# A minibinder on the surface of dephospho-CoA kinase

On GTP-dependent dephospho-CoA kinase from Halobacteriales, this binder covers a varied surface: a loop rich in small residues, an edge lined with charges, and a largely hydrophobic patch among helices. The 70-residue binder meets it mainly with its first helix, a long central loop and its fourth helix.

Target sequence: MGEVYTEADALLSAADPPIVAVGDIVTYHLIEADRRPDVALIDGQTKRSEIEDHVREAIDAGVFDREVEVVNAAAGLSAALLSATVSAVDAAADGESTVIVVDGEEDLATLPAIAAVPTGASVVYGQPDEGMVLVECDDAIKSTVSDLFDRMDGDTERLRDLLAG

Starting binder: VSEAEADRRLRELVEAAREDPERYERLRREYRGTGFIHIKEDVREELGAEAGLPSSEIFERLVERLEAAQ

A model of the two together, with the target as the first chain:
């Protein structure tokens, strides 16, 4: 999907806005490097690590312009997650940042994020024990993600409708 | 399925995924059409994804398959 970085500054030198961060760890590192993501998707669980506490403190301090809460079950994508992602990307085009707090699992959210951002934008996700993966969202990667949606089950026509806006 | 019923089913899936992976697997198959989209059963078998496999591992295997297919 993209190059792996262990240092936020190096990643940010390669990244192009808008920047979408998926995961608490990624979001934390970008904020620590003084680059708030334009969209962040984080875990809203009540049990939190020190990193998650730091991210929550930033949210409470008003680092993000908008805060949205959604529910999403493991190994899937809910309509609420898809809609919030599209809305957040739209808000980023107007200069407004969004944190999406996910009750459940956000691990697959990288896929709709890639689909929703304009071509040339950056989506960043964490690869456990490896670092942060920077996805420069070109037409080829967006097409690959679209093909992946064809391998999903459920209301996939609604998925495409929500992503098309 | 009504929006209220879809929401109840989604929240049930969230709880099951955290506490009872086999219950989650039964419910996701039963609750097709709830506005929740998940990986097709034949794809999960292709990935070697068993009941209770964490979502992060499923994502990694999926990414590996997409990169291999390019």
């Amino acid at each position: 999907m993209g190059e792996v970085y262990t240092e936020a500054d190096a990643l940010l030198s390669a990244a192009d806005p808008p920047i979408v961060a998926v995961g608490d760890i990624v979001t934390y590192h970008l904020i620590e490097a003084d680059r708030r993501p334009d969209v962040a998707l984080i875990d809203g669980q009540t049990k939190r690590s020190e990193i998650e506490d730091h991210v929550r403190e930033a949210i409470d301090a008003g680092v993000f312009d908008r805060e949205v809460e959604v529910v999403n079950a493991a190994a899937g994508l809910s309509a609420a997650l898809l809609s919030a992602t599209v809305s957040a990307v739209d808000a980023a085009a107007d200069g407004e940042s969004t944190v999406i707090v996910v009750d459940g699992e956000e691990d697959l959210a990288t896929l709709p994020a890639i689909a929703a951002v304009p071509t040339g934008a950056s989506v960043v996700y964490g690869q456990p024990d490896e670092g942060m993966v920077l996805v420069e969202c070109d037409d080829a990667i967006k097409s690959t993600v679209s093909d992946l949606f064809d391998r999903m089950d459920g209301d996939t026509e609604r998925l495409r409708d929500l992503l098309a806006g | 399925v009504s929006e209220a019923e879809a929401d109840r089913r989604l929240r049930e899936l969230v709880e099951a995924a955290r506490e009872d992976p086999e219950r989650y697997e039964r419910l996701r198959r039963e609750y097709r059409g709830t506005g929740f989209i998940h990986i097709k059963e034949d794809v999960r078998e292709e990935l070697g994804a068993e009941a209770g496999l964490p979502s992060s591992e499923i994502f990694e295997r999926l990414v590996e398959r997409l990169e291999a297919a390019q």

All structures and binding outcomes here come from computation, not experiment. Each variant is compared with the baseline, the best design up to that point.

## The central loop and its partners

Q: Binder I39 grazes target A75, R151 and M152, while L47 in helix 3 has no steady contact. What do I39L and L47I do?

A: The modelled interface improves, and both changes enter the baseline. L39 settles against target M152, I47 stays clear, and binder R32 loses its salt bridge to target D153. Leucine's shape may suit the loop better, though either change could be responsible.

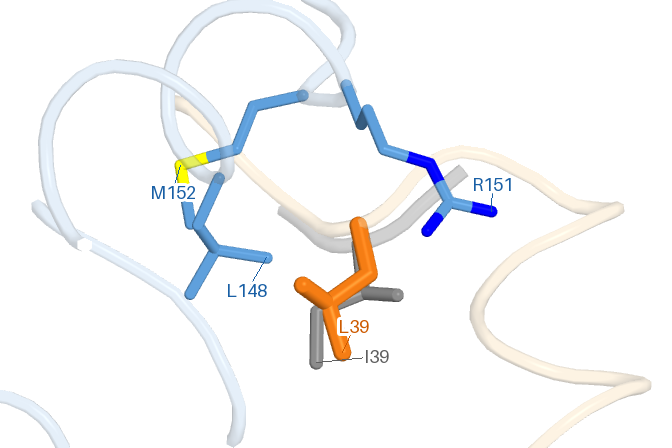
I39L beside target L148, R151 and M152, with the old side chain gray, the new one orange and target residues blue. Here and below, any dashes link polar atoms that lie close in one sampled model; some don't hold up in repeat predictions, and the text doesn't count them.

Q: Binder H38 touches target D153 and bonds to its backbone. F59, in helix 4, lies on target D107, L108, T110, L111 and Y125. How do H38Q and F59L fare?

A: The pair improves the modelled interface and is kept. Q38 retains the backbone bond, L59 covers target T110, L111 and Y125, and binder R32 regains its salt bridge. Leucine may fit this patch more comfortably than a rigid ring.

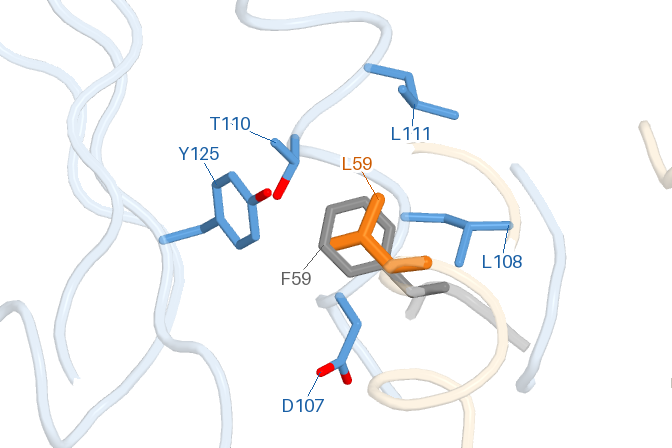
F59L with target D107, L108, T110, L111 and Y125.

## Helix 1 and the charged edge

Q: In helix 1, R11 rests on target V71 and pairs with target D103, while L13 brushes target A73. What follows from R11L and L13A?

A: The modelled interface deteriorates, so the baseline stands. L11 reaches target V71, A73, D103 and G104 but cannot form a salt bridge, and A13 has no steady contact. Binder L10 and V14 also lose packing, suggesting that the helix sits less well.

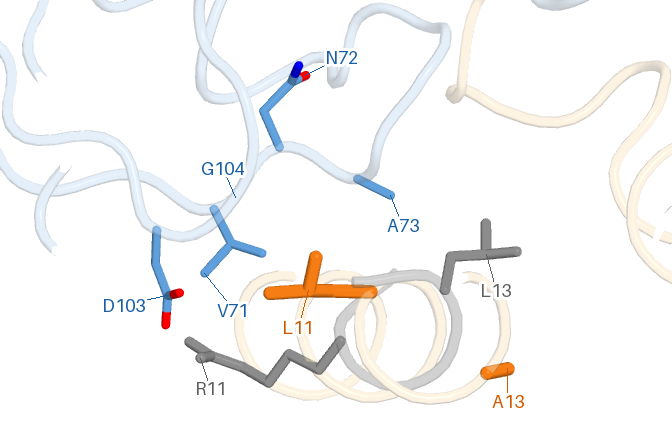
R11L and L13A near target V71, A73, D103 and G104.

Q: Binder A17 skims target A74, K40 lies along target R151 to D153, and E46 forms a salt bridge with R151. What about A17G, K40S and E46D?

A: Together they improve the modelled interface, and all three carry forward. G17 has no steady contact, S40 hydrogen-bonds to the backbone of target R151, and D46 preserves the salt bridge. Binder L39 gains a backbone bond to target A75, so shorter side chains may let the loop settle.

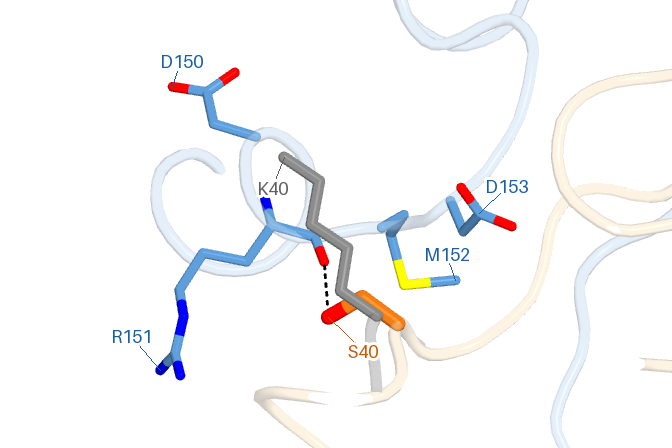
K40S alongside target D150, R151, M152 and D153.

Q: Binder S40 bonds to the backbone of target R151, and V43 in helix 3 packs against target L148 and R151. Where do S40Q and V43Q lead?

A: They lead to a deterioration in the modelled interface and are dropped. Q40 keeps the bond and adds packing, but Q43 loses target L148, and binder L39 lets go of target A75 and L108. The longer side chains may displace the loop.

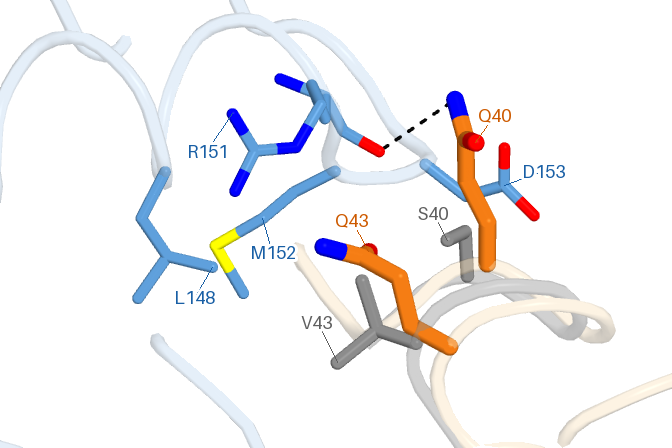
S40Q and V43Q with target L148, R151, M152 and D153.

Q: The backbone of binder G33 bonds to target D153, and D46 pairs with target R151. What happens with G33H and D46Q?

A: The modelled interface deteriorates, and neither is kept. H33 makes no steady contact, Q46 offers R151 only a neutral hydrogen bond, and binder L39 again loses target A75. Giving up either glycine's flexibility or the negative charge could explain it.

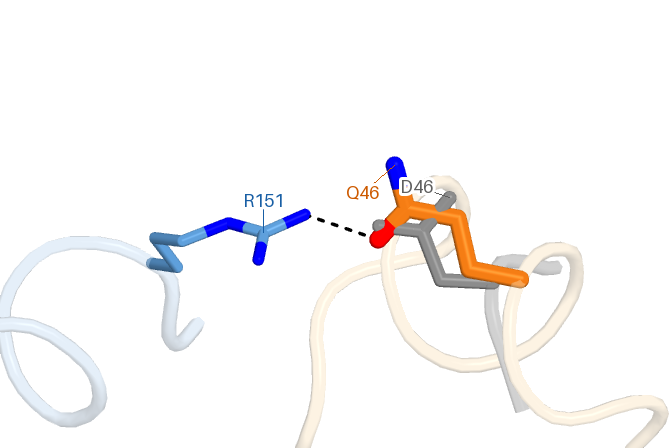
D46Q next to target R151.

## The flanking helices and the loop between

Q: Binder G48, in a loop, has no steady contact, and V63 in helix 4 touches target M1. What is the effect of G48A and V63W?

A: The baseline stays, because the modelled interface deteriorates. A48 remains clear, while W63 reaches target I114 and I141 as well as M1. Binder L39 loses packing and S55 loses a hydrogen bond to target E105, so the bulky ring may shift the binder.

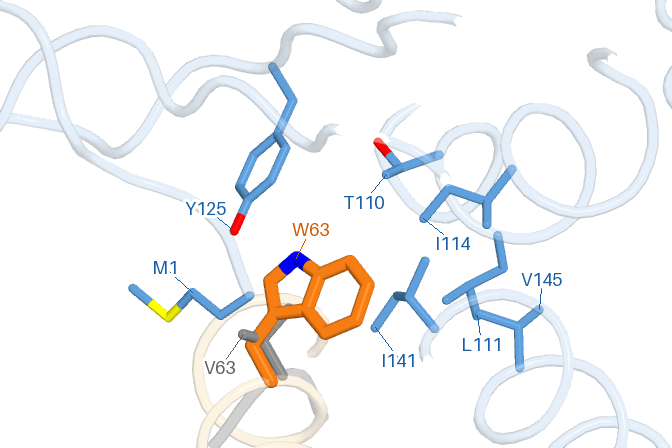
V63W among target M1, I114, I141 and nearby residues.

Q: Binder L13 only grazes target A73, and R18 forms a salt bridge with target D103. How does helix 1 take L13Y and R18K?

A: The modelled interface deteriorates sharply, and the variant is discarded. Y13 packs on A73 and K18 keeps the bridge, while binder V14 and S55 lose contact with target G104 and E105, respectively. These small shifts do not readily explain so large a loss.

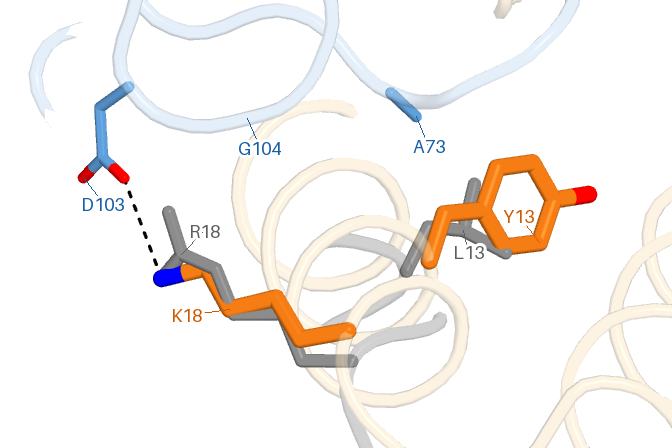
R18K and L13Y near target A73, D103 and G104.

Q: With L13 still skimming target A73 and Q38 bonded to the backbone of target D153, what do L13W and Q38K bring?

A: They bring a large deterioration in the modelled interface and are set aside. W13 finds no steady contact, while K38 keeps the backbone bond and touches D153. Binder L10 loses target S78, hinting that helix 1 moves, but the cause is unclear.

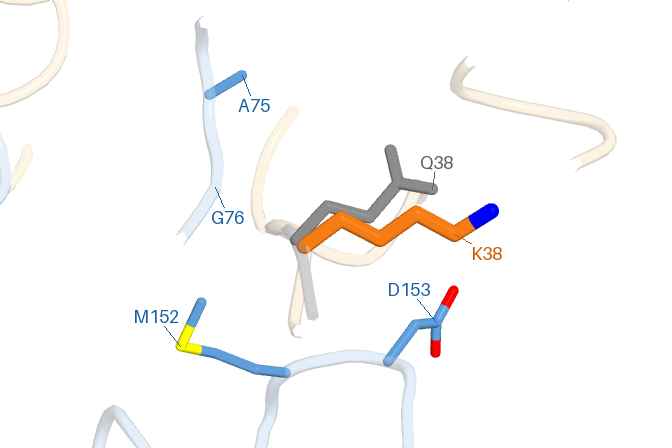
Q38K with target A75, G76, M152 and D153.

Q: Binder I37 bonds to the backbone of target L77 and packs on target M152, D155 and L159. L39 bonds to target A75 and packs on it and L108. What comes of I37L and L39E?

A: The modelled interface deteriorates badly, leaving the baseline in place. L37 keeps its bond and touches more residues, but E39 loses the backbone bond and target L108. A carboxylate is probably costly in this hydrophobic spot.

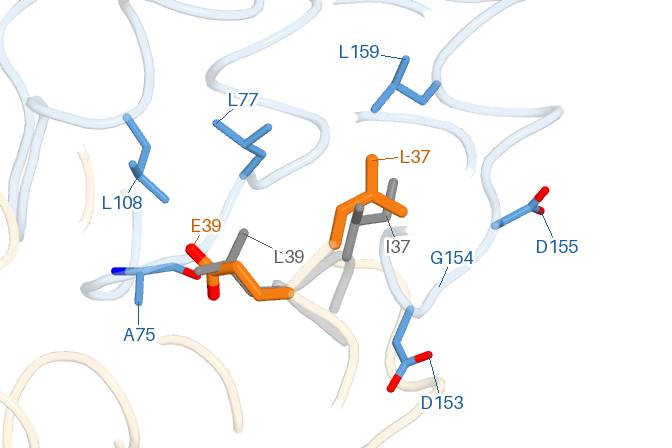
I37L and L39E amid target A75, L77, L108, D155 and L159.

## Helix 4 and the start of the loop

Q: Binder R32 forms a salt bridge with target D153, and L59 covers target T110, L111 and Y125. How do R32L and L59A turn out?

A: Here the modelled interface deteriorates steeply, and both are rejected. L32 touches D153 without a bridge, and A59 contacts only target D107. Alanine likely leaves the hydrophobic patch underfilled.

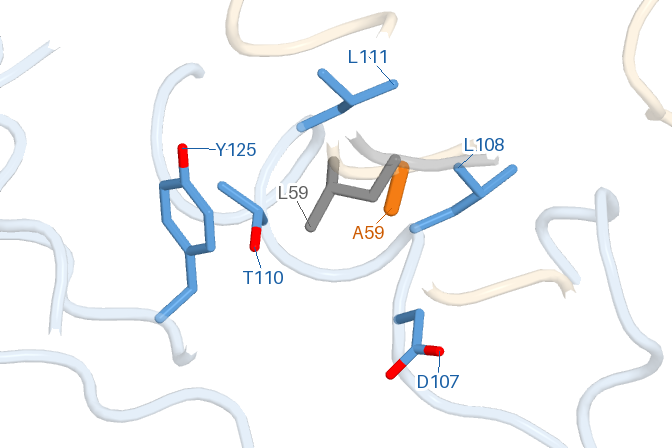
L59A facing target D107, L108, T110, L111 and Y125.

Q: On helix 4, E60 just reaches target Q127, and E64 has no steady contact. What do the charge reversals E60R and E64R do?

A: The modelled interface improves, and both arginines join the baseline. R60 packs against Q127, while R64 still has no steady partner. Positive charge may complement the acidic target surface nearby, though no new salt bridge appears.

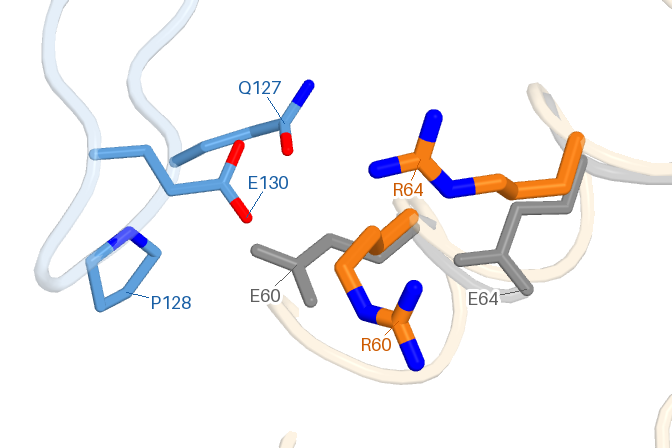
E60R and E64R near target Q127, P128 and E130.

Q: Binder L13 brushes target A73, and L59 now lies on target D107, T110, L111 and Y125. What results from L13Q and the reversion L59F?

A: A large deterioration of the modelled interface rules them out. Q13 packs on A73, and F59 trades target D107 for L108. Binder S56 loses its backbone bond to D107, which suggests that the ring nudges helix 4, although L13Q may contribute too.

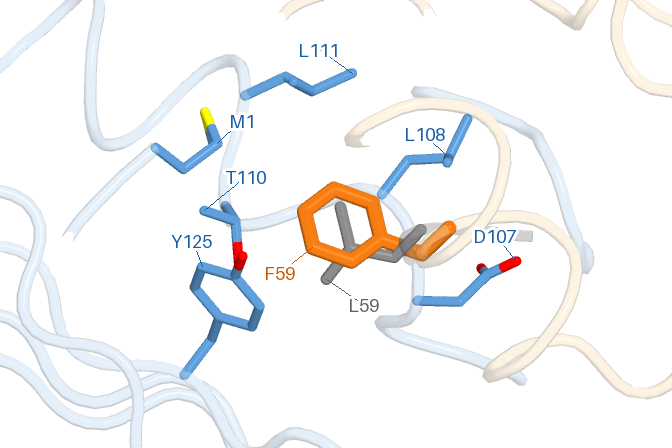
L59F with target D107, L108, T110, L111 and Y125.

Q: Binder R32 now only packs on target D153, and F36 rests on target A73 and G76. What about R32Q and F36W?

A: With these the modelled interface improves, and both are retained. Q32 hardly reaches D153, while W36 extends over target L77 and S78 too. Binder G35 gains a backbone bond to target D155, so the broader ring may help seat the loop.

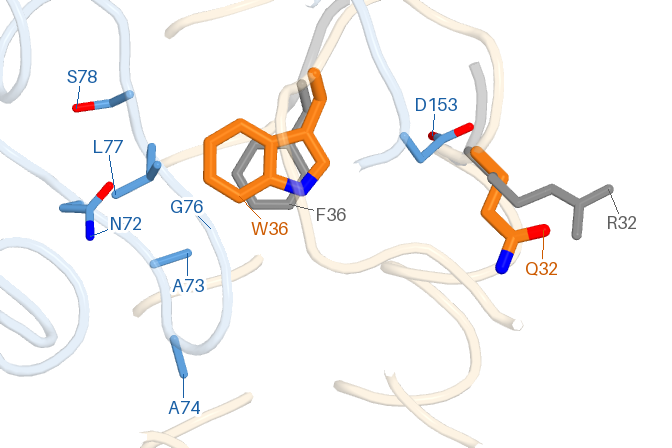
F36W and R32Q with target A73, G76, L77, S78 and D153.

## Around target A73 to A75

Q: Binder V14 packs on target A73 and G104, and S55, in helix 4, on target E105 and D107. How do V14L and S55L fare?

A: The modelled interface deteriorates markedly, so neither survives. L14 loses A73, and L55 touches target A74, A75 and D107. Leucine may be too bulky at 14, and at 55 it cannot hydrogen-bond with its polar surroundings through the side chain.

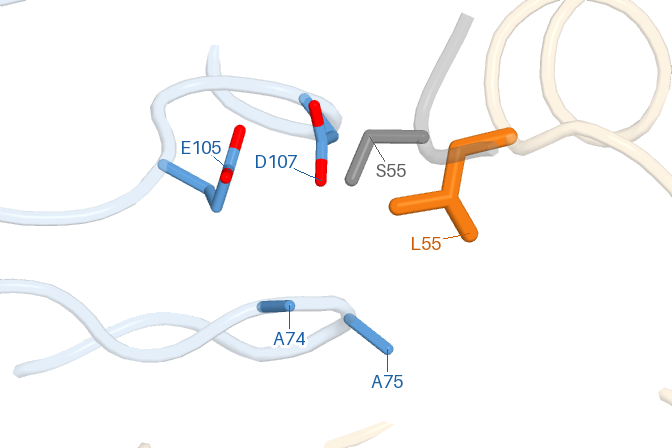
S55L beside target A74, A75, E105 and D107.

Q: Binder L10 lies across target V71, N72, A73 and S78, while S55 still touches target E105 and D107. What happens with L10Q and S55N?

A: The baseline takes up both, as the modelled interface improves. Q10 keeps V71 and S78 and hydrogen-bonds to the backbone of A73. N55 adds packing on target A74 and a bond to the backbone of target A75. Both amides appear to satisfy exposed backbone groups.

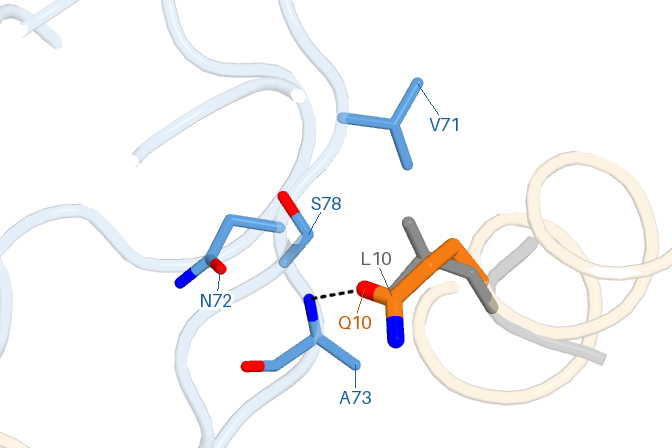
L10Q with target V71, N72, A73 and S78.

Q: Binder Y24, in helix 2, packs on target A74 and bonds to its backbone. N55 bonds to target A75 and touches A74, E105 and D107. What do Y24V and N55K do?

A: The modelled interface deteriorates severely, and the variant is not kept. The binder can no longer be placed reliably, so its contacts are unknown. Valine lacks tyrosine's reach and hydroxyl, and lysine may be too long for its site.

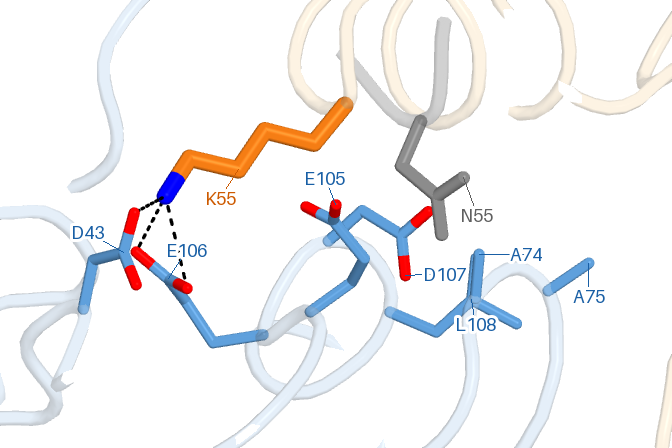
N55K near target A74, A75, E105, D107 and L108.

## The interface as a whole

The best design is the baseline that took up L10Q and S55N. Its modelled interface is confidently placed and greatly improved over the start.

Final binder: VSEAEADRRQRELVEAGREDPERYERLRREYQGTGWIQLSEDVREDIGAEAGLPNSEILRRLVRRLEAAQ

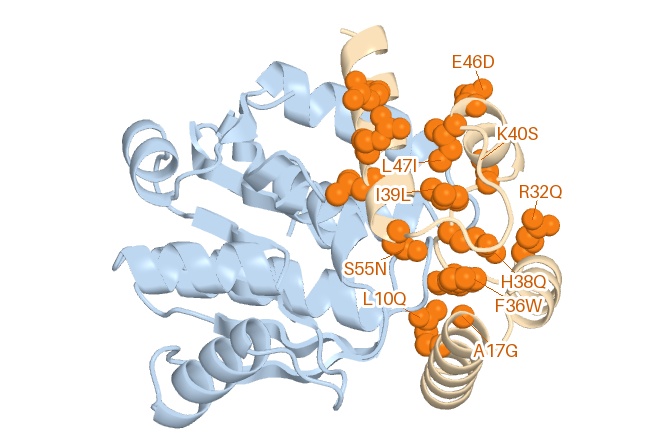
The final complex, with the target pale blue, the binder pale orange and side chains that differ from the start as orange spheres.

Every variant combines changes, so preferences at single positions are inferences. The predictions favor a binder loop that bonds to the backbone of target A75, L77 and R151 to D155, with glycine at binder position 33, tryptophan at 36, hydrophobic I37 and L39, and a small serine at 40. In helix 3, they favor valine at 43 and an acid at 46 facing target R151.

Around target A73 to A75, they favor hydrogen-bonding side chains in binder Q10, Y24 and N55, with R18 pairing with target D103. Helix 4 does best with a medium-sized leucine at 59 against target L111 and Y125, and arginines at 60 and 64.

The predictions argue against a charge at binder position 39, alanine or phenylalanine at 59, tryptophan at 63, and leucine or lysine at 55. Binder L13 is also best left alone: despite its light contact, the modelled interface deteriorates in every variant that replaces it.